Scientist: Which surface does this minibinder cover on its target, a DUF6673 domain-containing protein from Ruminococcus?

The target is: MIQEDLTKWEINGTTLVLDIDDIGDLERYERAFQQMGEAAKQIPKDGTASEITRAYCTTFYSMYDCIFGDGTAEKIHQKKYSAAECETVYASFLAFVSAQRTARDAARAQIARYLPQNRAQRRRQK

The starting binder is: NEDLSPEELTEAIKEKMKRKIKSRVSKESWEAYMAGDLKNTEAWYEVFSAALEVPAEEKEEALQ

The two are predicted to dock like this:
Amino acid sequence: MIQEDLTKWEINGTTLVLDIDDIGDLERYERAFQQMGEAAKQIPKDGTASEITRAYCTTFYSMYDCIFGDGTAEKIHQKKYSAAECETVYASFLAFVSAQRTARDAARAQIARYLPQNRAQRRRQK
Amino acid sequence: NEDLSPEELTEAIKEKMKRKIKSRVSKESWEAYMAGDLKNTEAWYEVFSAALEVPAEEKEEALQ
């Protein structure tokens, strides 16, 4: 089914499921990004480049573990701390979510053509 | 957007995030970071802190 294909994110040999129409998945998604905003405040300002990079990568790892479950980041990144890799994987994740949202919006636009609209708006659209 | 492969969309998002990060940091920090100056840890801190703020913005955009 198209919906199942779009709810599956294939990354680095791992398949992960996120359905933005599922309230549990959406709540975990929202919580993970809220936690990422908090994590930015905890990057060690006095740290070495390696300490700062590790903290940066860890924020992404915590996000995936929050959304998909404990151990997910380890499957995706294999304990490697690379800022460039973290950014590439994250952009792939956002592309995955964006594709799912785009398909959902298109499907909803099709359905809306056959649903009752606001009566005032329908009269004006004549 | 509509015609991009997953890989092309991923690359477009990476470039958009890079531009947003660059606009949030000082020119000096961006240049030090891009030069790989490991001794300029303030530049590393500034760039990575800005980068974490951009992911939150991109998450909202992806959901819209």
């Amino acid at each position: 089914m198209i919906q199942e294909d779009l709810t599956k994110w294939e990354i680095n040999g791992t398949t992960l499921v996120l359905d933005i129409d599922d309230i549990g998945d959406l709540e975990r998604y929202e919580r993970a990004f809220q936690q990422m905003g908090e994590a930015a405040k905890q990057i060690p300002k006095d740290g070495t480049a390696s300490e700062i990079t590790r903290a940066y990568c860890t924020t992404f790892y915590s996000m995936y573990d929050c959304i998909f479950g404990d151990g997910t980041a380890e499957k995706i990144h294999q304990k490697k701390y690379s800022a460039a890799e973290c950014e590439t994987v994250y952009a792939s994740f956002l592309a995955f979510v964006s594709a799912q949202r785009t398909a959902r919006d298109a499907a909803r636009a099709q359905i809306a053509r056959y649903l009752p609209q606001n009566r005032a708006q329908r009269r004006r659209q004549k | 957007n509509e015609d991009l492969s997953p890989e092309e969309l991923t690359e477009a998002i990476k470039e958009k995030m890079k531009r947003k990060i660059k606009s949030r940091v000082s020119k000096e920090s961006w240049e030090a970071y891009m030069a790989g100056d490991l001794k300029n840890t303030e530049a590393w801190y500034e760039v990575f802190s800005a980068a974490l703020e951009v992911p939150a913005e991109e998450k909202e955009e992806a959901l819209q």

Colleague: A mostly helical, largely nonpolar one. Binder helix 1 lies along target residues T88 to A95, while helix 3 runs from target T48 past Y56 and Y90 to R101. All structures and binding outcomes here are computed, not measured.

Scientist: The starting binder is our reference until a trial improves on it. What does Q64R do, where the binder's backbone hydrogen-bonds to target R101?

Colleague: Predicted binding is essentially unchanged. The arginine only grazes target R101 and D105, and the hydrogen bond goes, so it seems dispensable.

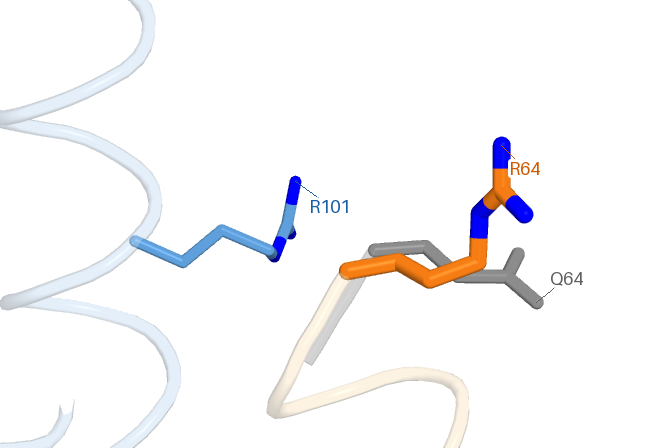
Q64R near target R101, with the old side chain gray, the new one orange and target residues blue. Here and below, any dashes link polar atoms that lie close in one sampled model; the description keeps to bonds found in a majority of the models.

Scientist: And L9M/T10L? Binder L9 touches target A95, and T10 touches target A91 and S92.

Colleague: The pair is predicted to impair binding. Both new residues keep those partners. Contacts shift elsewhere, but offer no clear explanation.

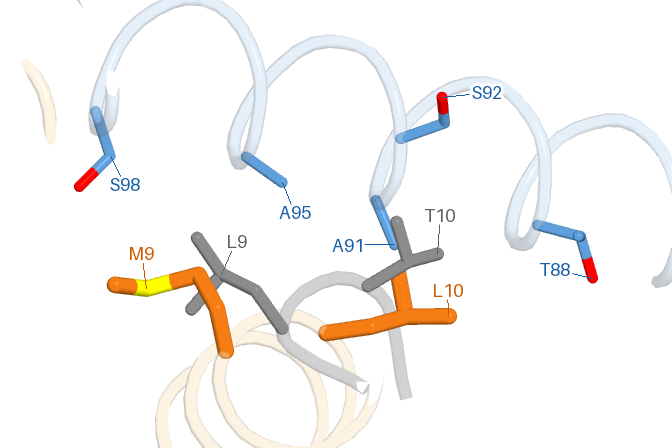
L9M/T10L beside target A91, S92 and A95.

Scientist: In W44N/F48L, the tryptophan starts against target A49, and the phenylalanine among target I52, T53, Y56 and A83.

Colleague: This is predicted to impair binding. N44 hardly reaches target I52, while L48 keeps only target I52 and Y56. Smaller side chains probably cover less surface, though either mutation could be responsible.

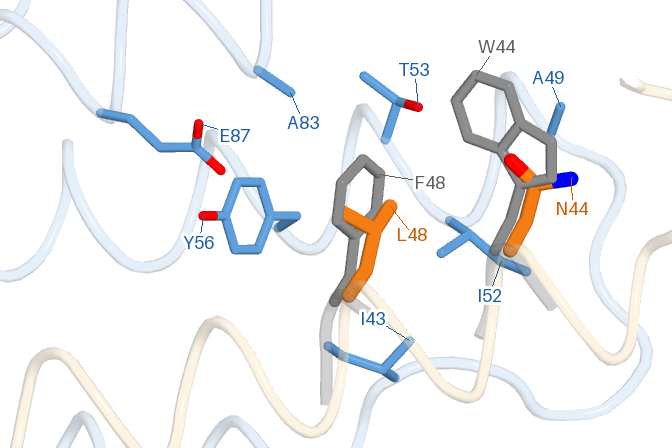
W44N/F48L with target A49, I52, T53, Y56 and A83.

Scientist: What about L9F/L52F? L9 meets target A95; L52 meets target A40, I43, Y56, T59 and F60.

Colleague: Impaired binding is predicted. F9 adds target S98, but F52 loses target F60. A rigid ring may fit there less well than leucine, though its effect isn't isolated.

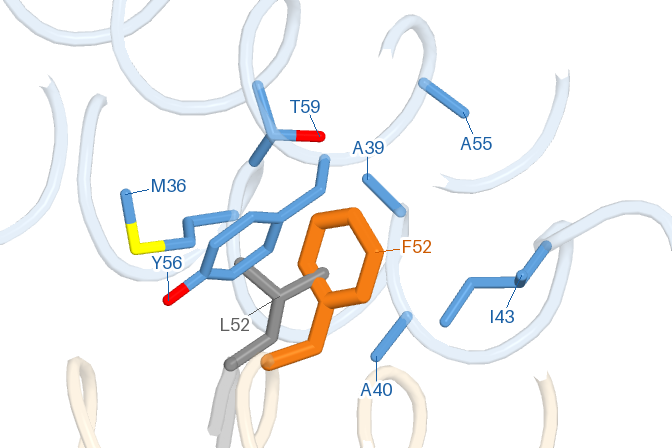
L52F amid target A40, I43, Y56 and T59.

Scientist: Take K14L/K59M. K14 hydrogen-bonds to target T88 and touches A91, while K59 lies against target Y29 and F33.

Colleague: Predicted binding holds about level. L14 loses the bond and touches target E87 and A91. M59 adds target A32, M63 and Y90, plus a backbone hydrogen bond to Y29. Gains and losses may cancel.

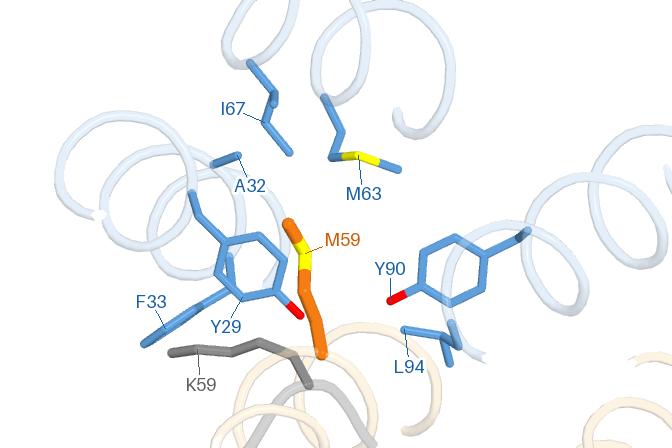
K59M with target Y29, A32, F33, M63 and Y90.

Scientist: How does F48W fare, at the site formed by target I52, T53, Y56 and A83?

Colleague: It is predicted to impair binding. Tryptophan keeps those neighbors, but contacts rearrange elsewhere, suggesting that the bigger ring shifts how the binder sits.

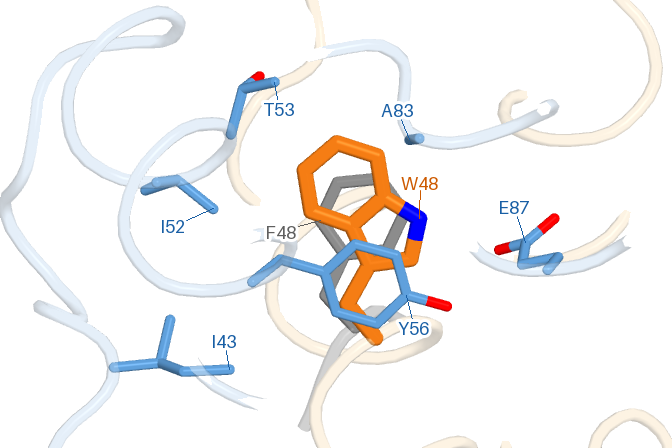
F48W among target I52, T53, Y56 and A83.

Scientist: And A56K, where the binder's alanine has no consistent target contact?

Colleague: Little changes in predicted binding. Lysine finds no lasting partner either, presumably because this position lies outside the interface.

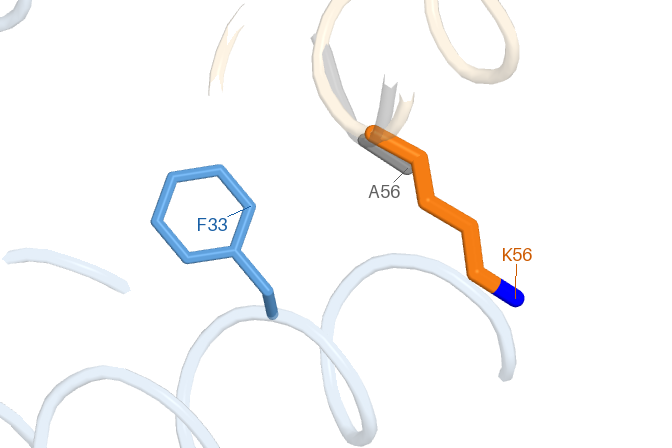
A56K with target F33.

Scientist: T41P replaces a helix 3 threonine that rests on target T48. What happens?

Colleague: It is predicted to improve binding and becomes the reference. Proline still touches target T48, and some contacts elsewhere disappear, so contacts don't explain the gain. Proline may steady the beginning of the helix.

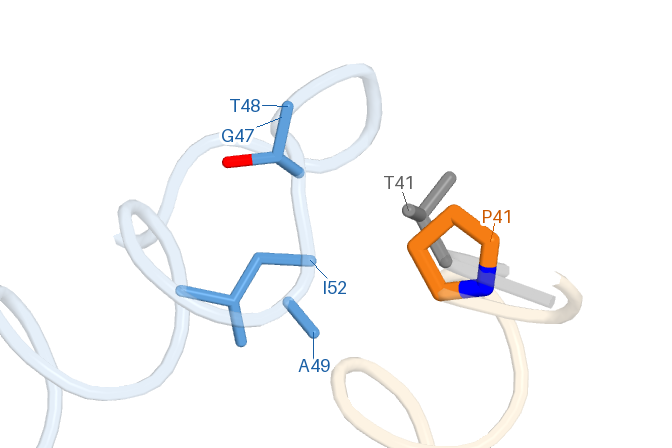
T41P beside target G47, T48 and A49.

Scientist: What of P6I/W44Y? P6 has no regular partner, and W44 touches target A49.

Colleague: Together they are predicted to improve binding, and both join the reference. I6 brushes target A95 and A99, Y44 keeps target A49, and binder Y45 gains target I52. Extra nonpolar contact may help, but neither mutation can take sole credit.

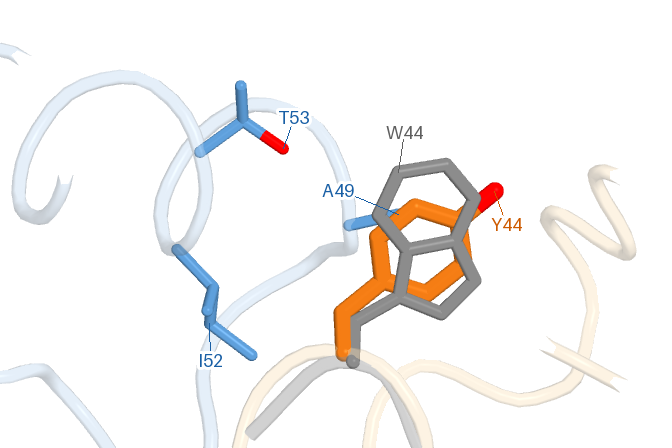
W44Y near target A49, I52 and T53.

Scientist: Then Y44W/F48M? Y44 sits on target A49, and F48 on target I52, T53, Y56 and A83.

Colleague: That is predicted to impair binding severely. W44 adds target I52, while M48 loses target A83. Since earlier references tolerate W44, losing the phenyl ring is the likelier cause, though it isn't isolated here.

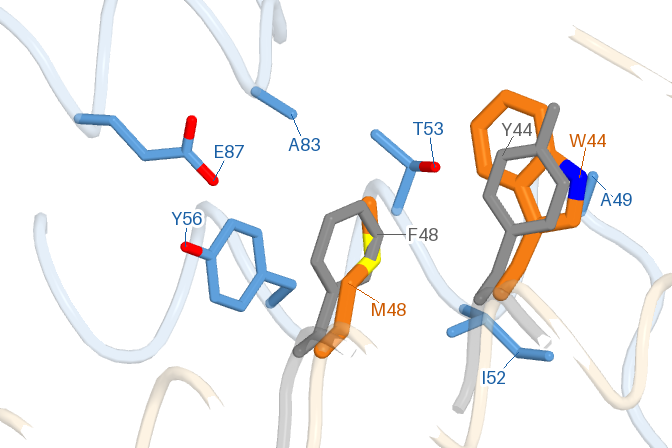
Y44W/F48M with target A49, I52, T53, Y56 and A83.

Scientist: In the reference, binder P55 touches target F33, M36 and Y90. What does P55A do?

Colleague: It is predicted to improve binding greatly, giving a new reference. Alanine touches only target Y90, regaining a backbone hydrogen bond to it that the starting design has. Proline lacks the backbone NH needed within a helix, so alanine plausibly makes helix 3 more regular.

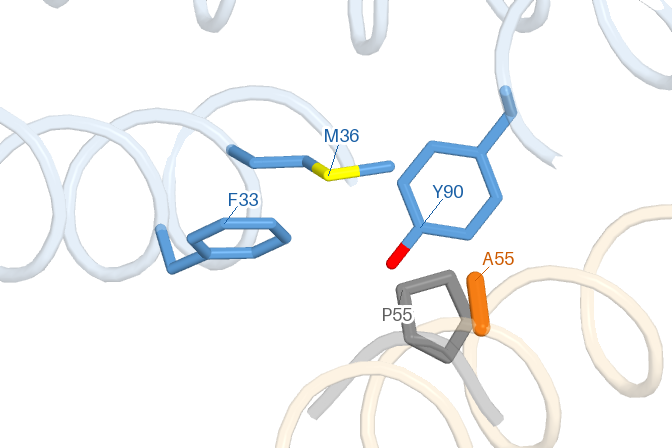
P55A beside target F33, M36 and Y90.

Scientist: And I6P/K14E? I6 now rests on target A95; K14 hydrogen-bonds to target T88 and contacts A91.

Colleague: The prediction is about the same, so the reference stands. P6 skims target A95, and E14 keeps the bond to target T88 but loses A91. Neither position seems very demanding.

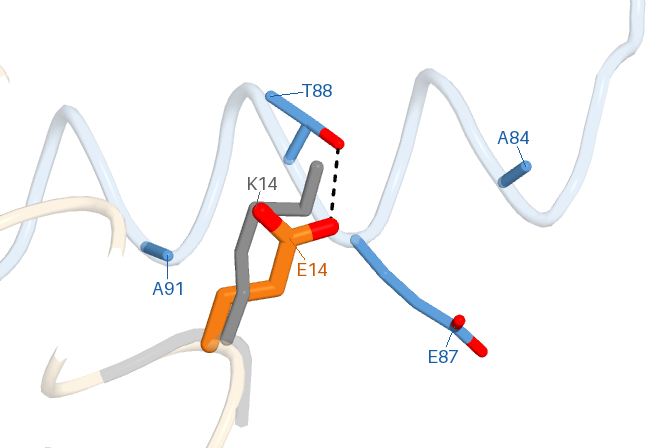
K14E near target E87, T88 and A91.

Scientist: How about Y45H, where tyrosine covers target I43, P44, K45 and I52?

Colleague: No real difference in binding is predicted. Histidine gives up target P44 but hydrogen-bonds to the backbone of target I43, perhaps an even trade.

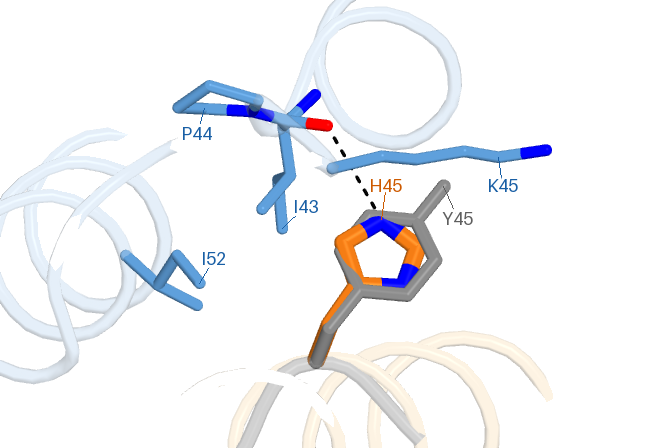
Y45H with target I43, P44, K45 and I52.

Scientist: Consider Y44V/A62E. Y44 touches target A49, while A62 lies against target L94 and V97 with a backbone hydrogen bond to R101.

Colleague: These mutations are predicted to impair binding. V44 touches target I52 instead, and E62 swaps alanine's contacts for target S98. Glutamate may suit that nonpolar spot poorly, though valine could contribute.

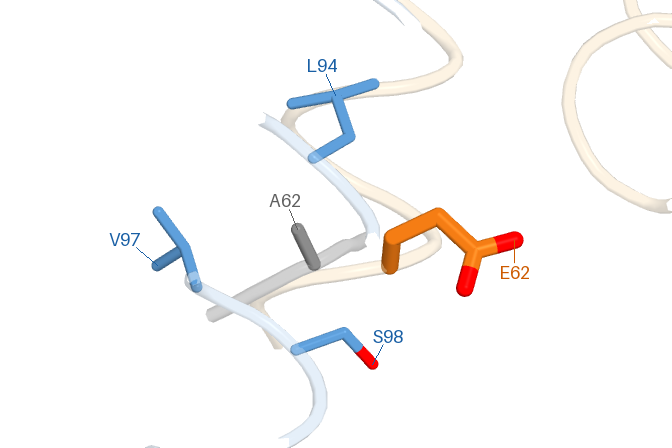
A62E beside target L94, V97 and S98.

Scientist: What about K14I/A62D, replacing the lysine on target T88 and A91 and the alanine on target L94, V97 and R101?

Colleague: The prediction is impaired binding. I14 keeps its neighbors without the hydrogen bond. D62 keeps its backbone bond but leaves target L94 and V97. Lost nonpolar packing is a plausible cause, although the two effects can't be separated.

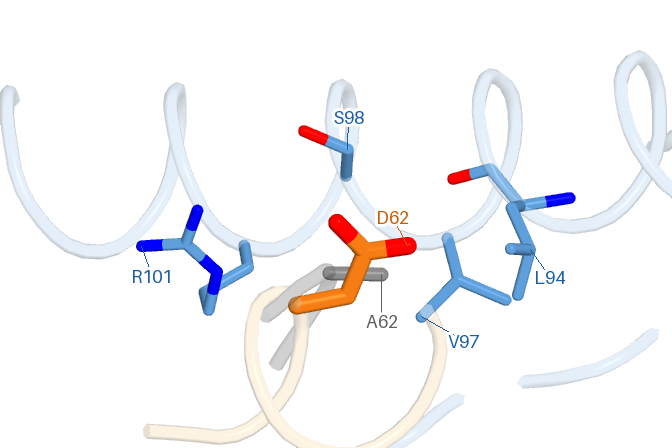
A62D with target L94, V97 and R101.

Scientist: And E58H, where glutamate only grazes target L94?

Colleague: It is predicted to impair binding. Histidine settles against target L94, while binder Y45 loses target I52. The contacts leave the cause unclear.

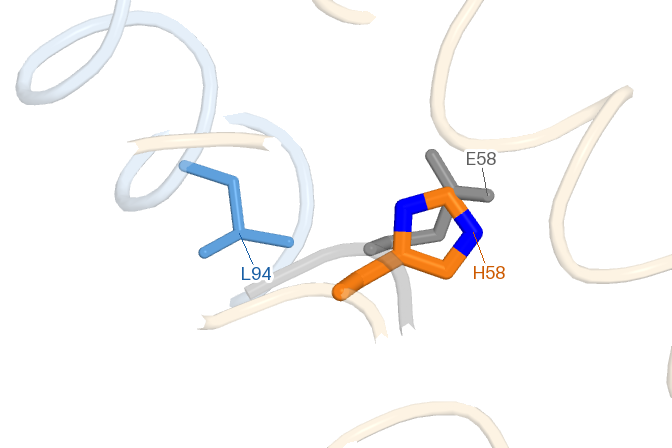
E58H beside target L94.

Scientist: What does A62Y do, given alanine's contacts with target L94, V97 and R101?

Colleague: Tyrosine is predicted to impair binding. It touches target L94 and S98 but loses V97 and the R101 hydrogen bond. Taken with the acidic replacements, this suggests the site prefers something small and nonpolar.

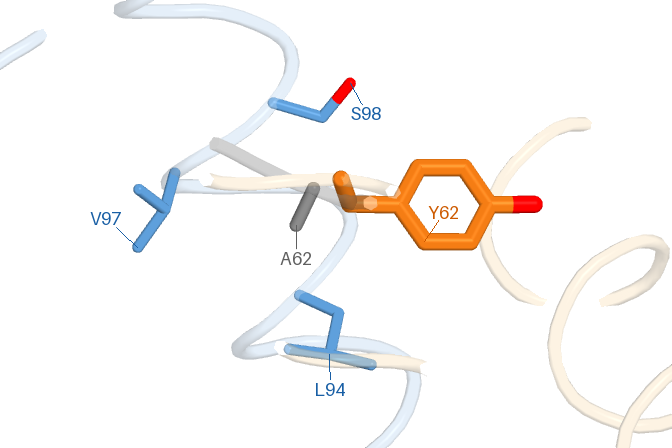
A62Y near target L94, V97 and S98.

Scientist: Which design comes out best overall?

Colleague: The one carrying P6I/T41P/W44Y/P55A, predicted to bind far better than the start, with a confidently modelled interface.

Its sequence is: NEDLSIEELTEAIKEKMKRKIKSRVSKESWEAYMAGDLKNPEAYYEVFSAALEVAAEEKEEALQ

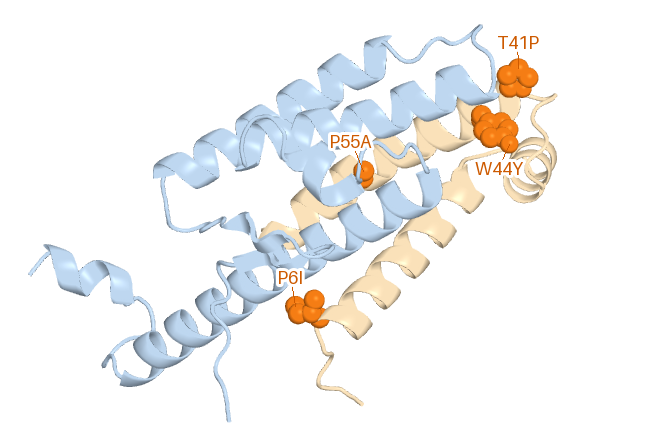
The final complex, with the target pale blue, the binder pale orange and the mutated side chains as orange spheres.

Scientist: So what does this target want from a binder?

Colleague: The predictions favor closely fitted nonpolar packing along helix 3. At its center, binder F48 and L52 flank target Y56. Keep the phenylalanine especially: every trial replacing it, with leucine, methionine or tryptophan, fares worse. Alanine is favored at binder position 55, against target Y90, and at 62, against target L94 and V97.

Proline suits binder position 41, early in the helix, and Y44 is favored together with I6. Binder L9, T10 and I13 cover the patch around target A91 and A95, while binder positions 14, 45, 56, 59 and 64 tolerate some change. The predictions argue against a mid-helix proline at 55, histidine at 58, bulk or negative charge at 62, and assuming that more contacts mean a better design.